A methionine on one of the target's helices lay at the middle of the site, with a glycine one turn further along and loops and strands to the side. The target was the NADH:ubiquinone oxidoreductase 24 kD subunit-like protein from Sebaldella, or possibly one domain of it, and the design was a 65-residue minibinder. All structures were generated by a model, and all effects on binding were predicted from those interfaces, not measured.

Target sequence: MENIKDLINNYLLVKKDDTDLFDVLHFVQSQIGCIPEDIQKFIAARMCLELSEVHEVIEISSSFQEKKQISVTVCSGSGCTMKGSMEILGIISKELGVNLNDEDKSVFLTVKNCFKACSYGVNIEVNGELFHNVTVSTLGRVLEKIKFYY

Starting binder sequence: PSEEDIEDAMELEDLYIVLQMIEEYIENNDFDEEMRRFFQNTYDYVLREYEILRAKVEEEERRNN

The two are predicted to dock like this:
Amino acid sequence: MENIKDLINNYLLVKKDDTDLFDVLHFVQSQIGCIPEDIQKFIAARMCLELSEVHEVIEISSSFQEKKQISVTVCSGSGCTMKGSMEILGIISKELGVNLNDEDKSVFLTVKNCFKACSYGVNIEVNGELFHNVTVSTLGRVLEKIKFYY
Amino acid sequence: PSEEDIEDAMELEDLYIVLQMIEEYIENNDFDEEMRRFFQNTYDYVLREYEILRAKVEEEERRNN
Repeated sequence: MENIKDLINNYLLVKKDDTDLFDVLHFVQSQIGCIPEDIQKFIAARMCLELSEVHEVIEISSSFQEKKQISVTVCSGSGCTMKGSMEILGIISKELGVNLNDEDKSVFLTVKNCFKACSYGVNIEVNGELFHNVTVSTLGRVLEKIKFYY
Repeated sequence: PSEEDIEDAMELEDLYIVLQMIEEYIENNDFDEEMRRFFQNTYDYVLREYEILRAKVEEEERRNN
């Protein structure tokens, strides 16, 4: 696995004087999907910037995240919908403060129709881990799992 | 028709049923306005997916004739 710091150093060598902070941040985002704080510190040092300057650009721009996006997919098939998956989806959205399909949030909340497991519904997938038999009363466990990735 | 063609047609019918069920949530006065707006946004997303799949299924049906 290549070290992202080595990739940044190589990127800066190739780009010379034409490199600004936004370009470096975009490069890192494209390589590893987020810009962790230790990488923000590294970029700041390499470009002679304050960490706060790097952080502010990341906060202002919808293109960058400090942490990898947490994937939460709720089954929207008719069987799961009959079992209340839409209400559960709404509760998750409200509790986490995220809208459906908002790529700019730390949690990417979406729906998929074809889990092929509606008899085990409601089905929710969190970063590849599948939860079966989710109800409003058991949703707390799923929310704790999502928050674990924060 | 291929297995994918059959699955697409079945999914299209399932999405149609889902849209009807979401409409019931939107119209249910027991939910507050924020939740009903969320259900409307969800409906709009699923409707877009439905229309895309419908176009795909129509093309698949045309090829199978």

The binder presented two helices. In the first, Asp14 hydrogen-bonded to the target's Ser78 and Asn113, while Val18, Met21, Ile22 and Tyr25 covered a stretch from Gly77 to Glu87, including the central Met86. The second helix laid Met35, Phe38, Phe39, Thr42 and Tyr45 across the target's helix and toward its Leu100 and Val111. In the connecting loop, Asp32 formed a salt bridge with the target's Lys94.

The first round changed the binder's phenylalanine 31 to isoleucine, in the loop, where the ring rested against the target's Glu87. The result was a predicted loss. Isoleucine kept no steady contact, probably because the shorter, branched side chain could not reach as far. The binder's Phe38 gained contacts with the target's Asn99, Leu100 and Leu109, but the starting design remained the running best.

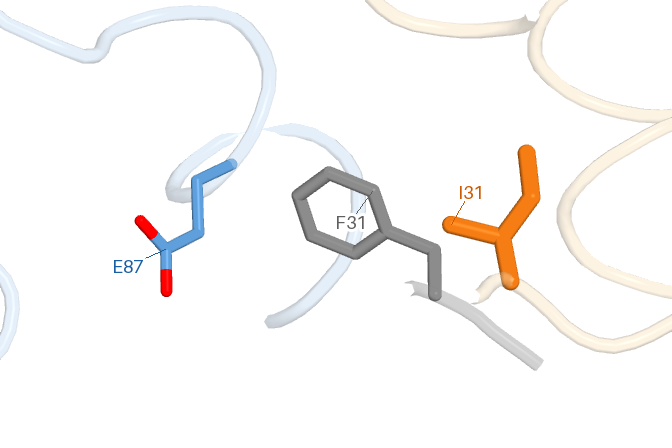
Phenylalanine 31 to isoleucine beside the target's Glu87, with the old side chain gray, the new one orange and target residues blue, as in all the close-ups. Only one of the repeated predictions is pictured each time, with dashes for its possible hydrogen bonds; some don't hold up in repeat predictions, and the text doesn't count them.

Round two changed tyrosine 16 to glycine, at a first-helix position with no steady target contact. Computed binding went up by a large margin, and this became the running best. Glycine made no contact either, but the interface shifted. The binder's Phe38 left the target's Gly90 and gained Asn99 and Leu100, and its Phe39 moved onto Gly90. In the loop, Phe31 lost its contact with Glu87 and Asp32 its salt bridge. Removing the bulky ring may have let the helices settle differently, though the contacts alone do not explain so large a gain.

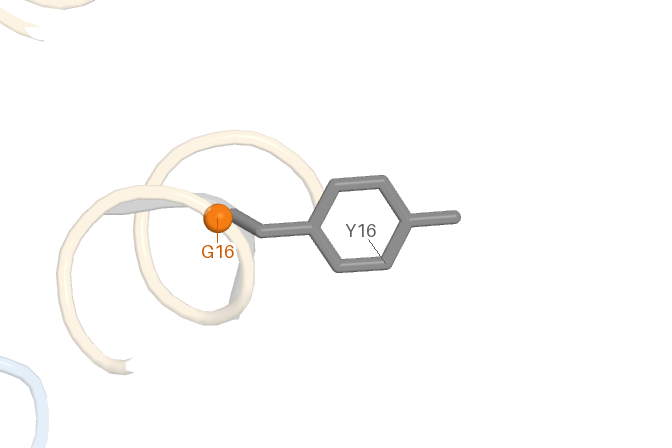
Tyrosine 16 to glycine, with no target residue near enough to draw.

With Gly16 carried forward, round three changed glutamine 20 to glycine, another first-helix residue without a steady partner. Predicted binding was about the same, and the change was not kept. The position still had no target contact, and a glycine in this helix was evidently not helpful in itself.

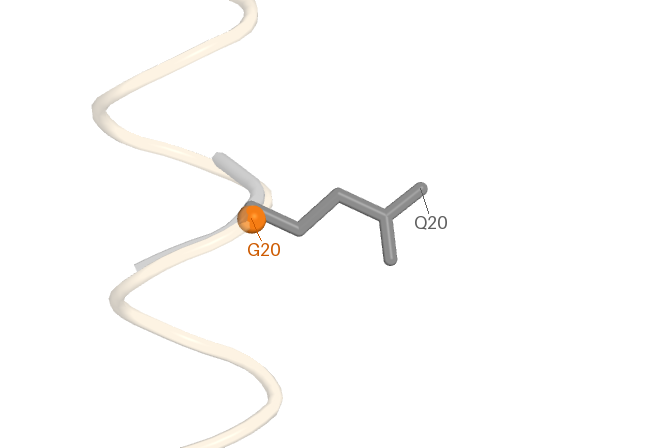
Glutamine 20 to glycine, with no target residue in drawing range.

In round four, leucine 15 to phenylalanine replaced a first-helix side chain that leaned on the target's Asn113. The computed effect was neutral, so leucine stayed. The ring met the same asparagine, while the binder's Ile17 picked up Ser78 and its Met35 picked up Lys94. A polar loop residue probably offered little reward for extra hydrophobic bulk.

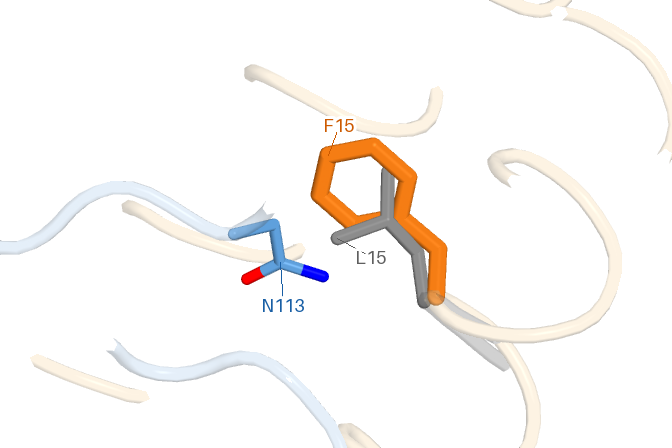
Leucine 15 to phenylalanine next to the target's Asn113.

Round five changed phenylalanine 38 to tryptophan. This second-helix ring sat among the target's Leu89, Ser93, Asn99, Leu100 and Leu109. The variant was a far poorer predicted binder and was dropped. The model could not place it on the target with confidence, so no new contacts could be trusted. The leucine-lined hollow plausibly fitted a single ring and had no room for the larger indole.

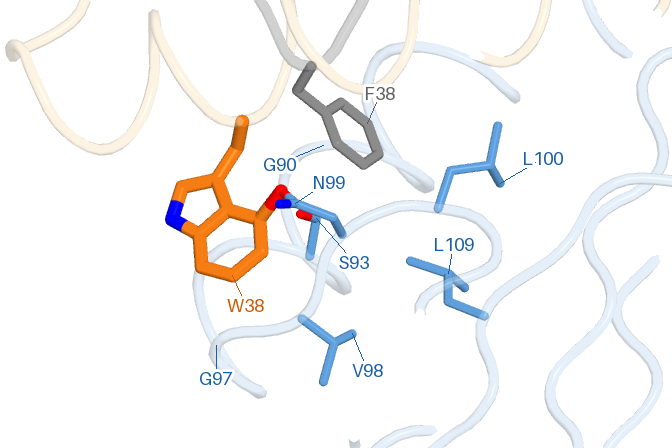
Phenylalanine 38 to tryptophan, with target residues including Ser93, Asn99, Leu100 and Leu109.

Further along that helix, round six changed tyrosine 45 to histidine, where the phenol ring lay against the target's Leu100 and Val111. Computed binding held level, and tyrosine was retained. Histidine preserved both contacts and added hydrogen bonds to Asn101 and the backbone of Val111. Those bonds may only have repaid the cost of taking a more polar ring out of water.

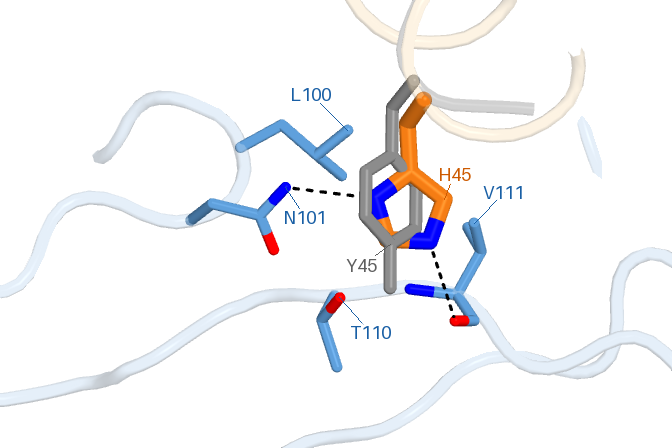
Tyrosine 45 to histidine among the target's Leu100, Asn101, Thr110 and Val111.

Round seven took the first helix's tyrosine 25 to arginine, replacing a ring that covered the target's Met86. A large predicted loss followed, and the change was discarded. Arginine formed a salt bridge with Glu87 and a hydrogen bond to the backbone of Thr81, but gave up Met86. The binder's Phe38 also slipped from Asn99 and Leu100 back to Gly90, which Phe39 lost. Exposed polar bonds seemed a poor trade for aromatic cover on the methionine and the seating of the second helix.

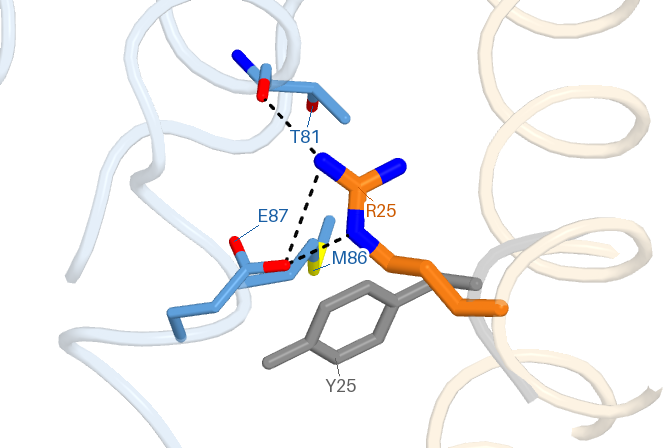
Tyrosine 25 to arginine near the target's Thr81, Met86 and Glu87.

Round eight changed aspartate 32 to asparagine in the loop, where the acid by then only grazed the target's Lys94. There was no appreciable predicted gain or loss, and the running best stood. Asparagine had no steady partner. With the salt bridge already gone, the charge probably had little to contribute.

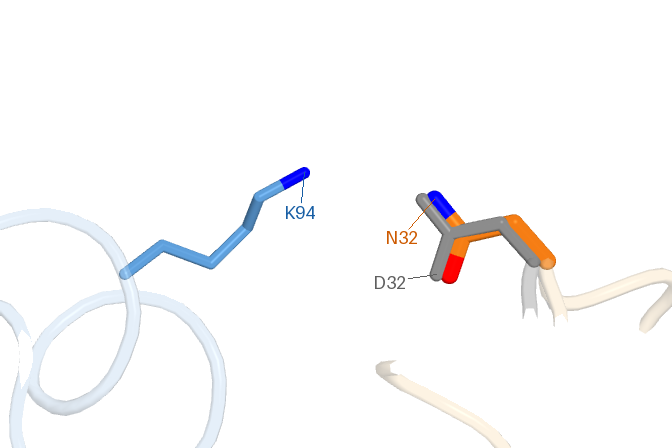
Aspartate 32 to asparagine near the target's Lys94.

In round nine, methionine 35 to phenylalanine altered a second-helix side chain lying over the target's Gly90. The change was computed to be unfavorable and was set aside. The ring touched both Gly90 and Lys94, so lost contacts did not explain the result. A flexible methionine may follow this shallow helical surface better than a rigid ring.

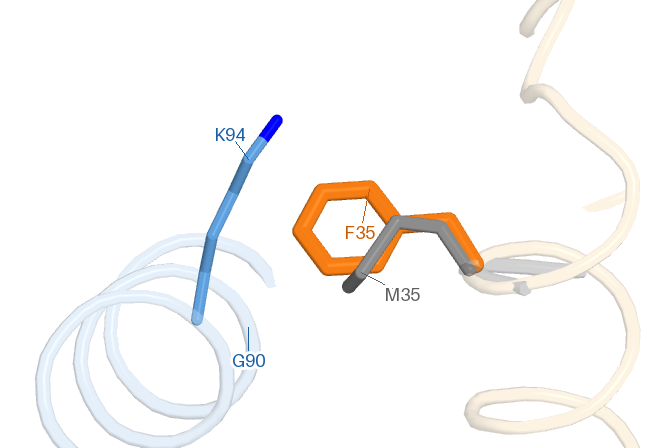
Methionine 35 to phenylalanine by the target's Gly90 and Lys94.

Round ten changed tyrosine 45 to leucine, again replacing the ring that met the target's Leu100 and Val111. This variant was expected to be a weaker binder, so tyrosine stayed. Leucine lost Leu100 and only brushed Asn101, Thr110 and Val111, although the binder's Thr42 gained Met86. Since histidine had been tolerated, the position appeared to need a flat ring more than simple hydrophobicity.

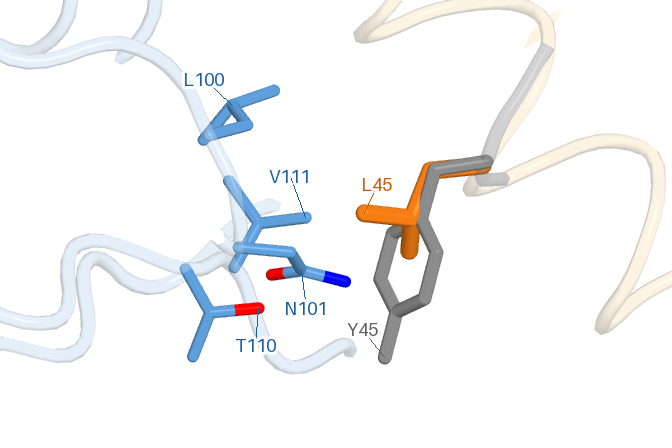
Tyrosine 45 to leucine, shown with the target's Leu100, Asn101, Thr110 and Val111.

Round eleven changed aspartate 14 to histidine. From the first helix, the carboxylate hydrogen-bonded to the side chain and backbone of the target's Ser78, and to Asn113. Computed binding fell sharply, and the change was rejected. Histidine made none of these bonds and merely skimmed Ser78, which the binder's Met21 also lost. A compact carboxylate can accept several hydrogen bonds at once, an arrangement the bulkier imidazole probably could not copy.

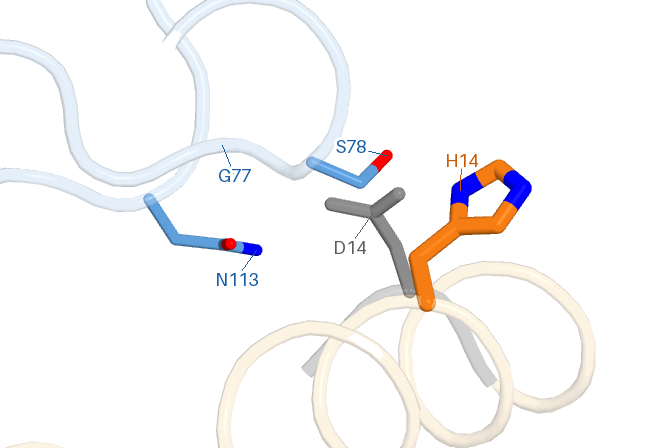
Aspartate 14 to histidine beside the target's Gly77, Ser78 and Asn113.

Round twelve changed aspartate 32 to serine, revisiting the loop's faint contact with the target's Lys94. The variant was an equivalent predicted binder and was not adopted. Serine, like asparagine, had no steady contact, supporting the view that this charge was dispensable in the running best.

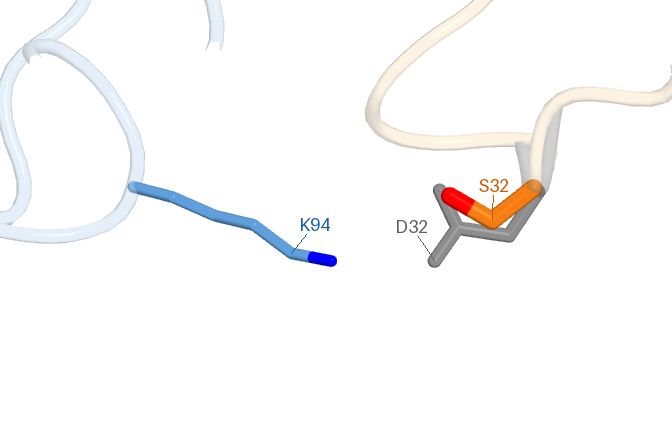
Aspartate 32 to serine, with the target's Lys94.

In round thirteen, glutamate 11 to threonine shortened a first-helix residue at the fringe of the target's Asn113. Predicted binding hardly moved, and glutamate remained. Threonine touched the asparagine just as lightly, suggesting that neither length nor charge mattered much here.

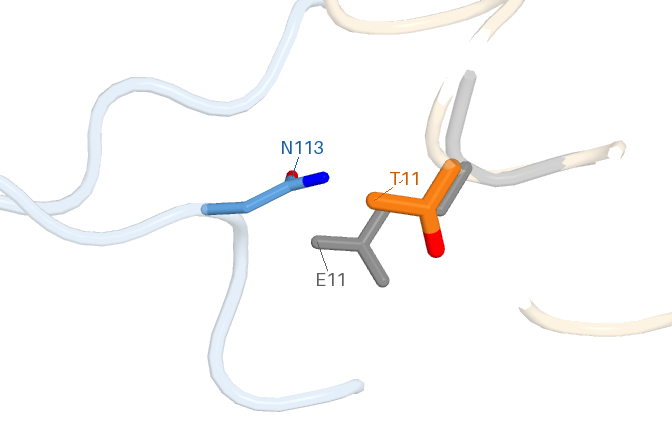
Glutamate 11 to threonine near the target's Asn113.

Round fourteen changed valine 46 to leucine in the second helix, where valine fell just short of firm contact with the target's Val111. This brought a predicted gain, and the variant became the running best. Leucine sat properly against Val111. Its extra carbon likely closed a gap between hydrophobic surfaces, and leucine also tends to suit a helix better than valine does.

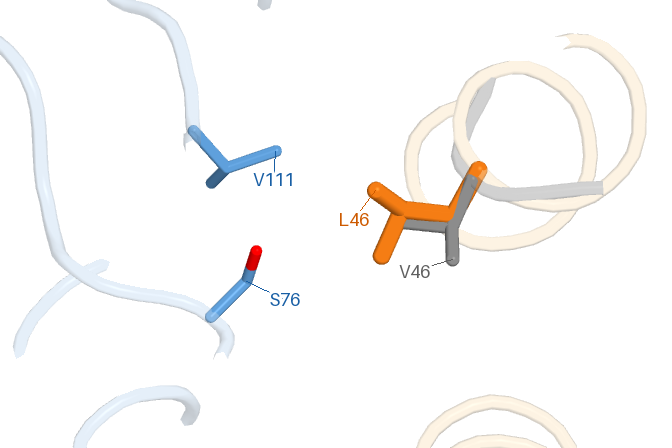
Valine 46 to leucine by the target's Ser76 and Val111.

On the design carrying Gly16 and Leu46, round fifteen changed glutamate 49 to asparagine, a second-helix residue with no steady target contact. The change was computed to be neutral and was not kept. Asparagine also found no partner, presumably lying outside the interface.

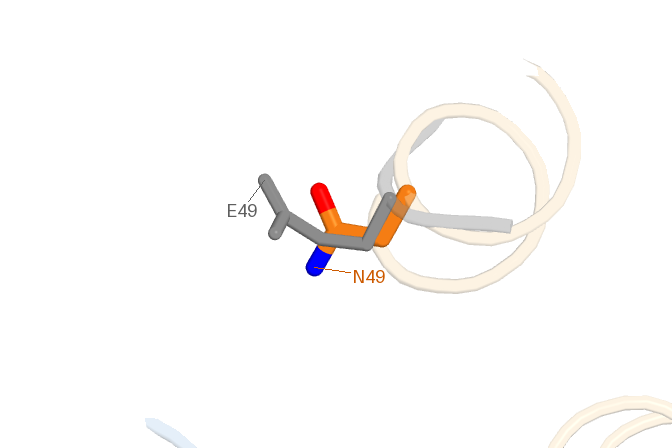
Glutamate 49 to asparagine, with no target residue close enough to show.

Round sixteen changed asparagine 41 to aspartate, at a second-helix position that lightly touched the target's Leu100. Computed binding stayed about where it was, as did the running best. Aspartate made the same marginal contact, probably leaving its charge in water.

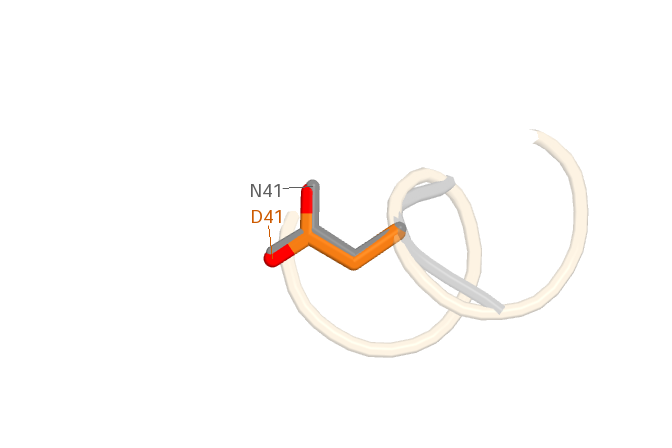
Asparagine 41 to aspartate, with no target residue near enough to appear.

In round seventeen, asparagine 28 to glycine removed a side chain at the end of the first helix that had no steady hold on the target. The prediction was essentially unchanged, and asparagine was retained. Glycine made no contact either, so the interface apparently had nothing to lose.

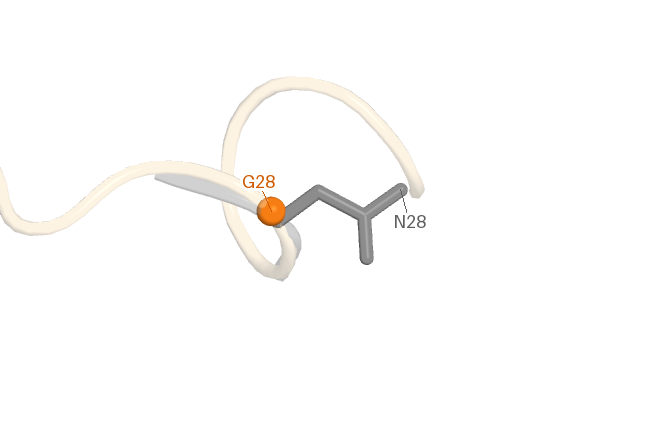
Asparagine 28 to glycine, with no target residue within drawing distance.

Round eighteen changed threonine 42 to valine, where the second helix rested on the target's Leu100. The variant was expected to bind about equally well and was not carried forward. Valine kept Leu100 and added Leu89. The two side chains are nearly the same shape, and that may have mattered more than the hydroxyl.

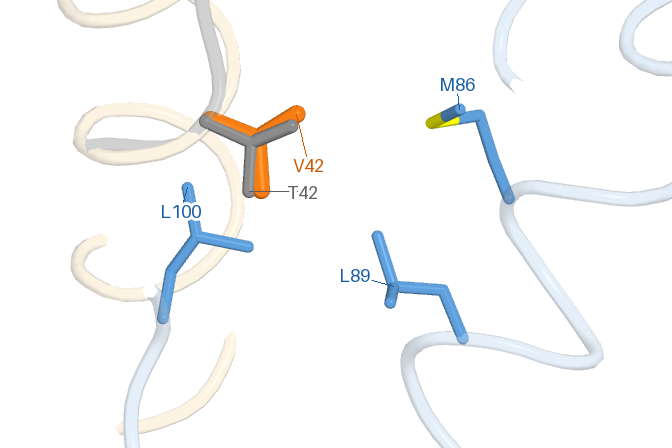
Threonine 42 to valine among the target's Met86, Leu89 and Leu100.

The overall best was the design from round fourteen, combining tyrosine 16 to glycine with valine 46 to leucine. It was a far better predicted binder than the start, with a confidently modelled interface.

Final binder sequence: PSEEDIEDAMELEDLGIVLQMIEEYIENNDFDEEMRRFFQNTYDYLLREYEILRAKVEEEERRNN

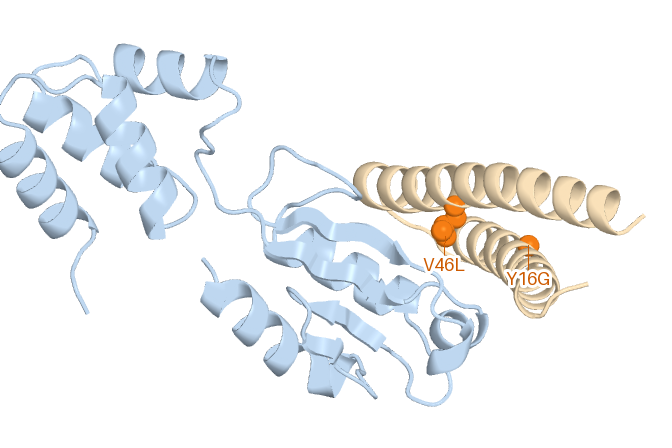
The whole final complex, with the target pale blue, the binder pale orange and the side chains that differ from the start as orange spheres.

For this target, the predictions favored a polar anchor beside a closely fitted hydrophobic face. The anchor was the binder's Asp14, bonded to the target's Ser78 and Asn113. The face needed the binder's Tyr25 over Met86, Phe38 in the hollow by Leu89 and Leu100, a flexible Met35 over Gly90, a tyrosine or histidine ring at 45, and leucine at 46 to reach Val111. The binder's Met10, Val18, Met21, Ile22 and Phe39 completed the surface but were not varied. Glycine was strongly favored over tyrosine at binder position 16, apparently through an indirect effect.

The predictions argued against larger rings at binder positions 35 and 38, histidine at 14, leucine at 45, and trading the ring at 25 for a salt bridge. Isoleucine at 31 was also unfavorable, though tested only in the starting design. The changes tried at 11, 15, 20, 28, 32, 41, 42 and 49 made little computed difference, and added contacts or hydrogen bonds alone did not ensure a predicted gain.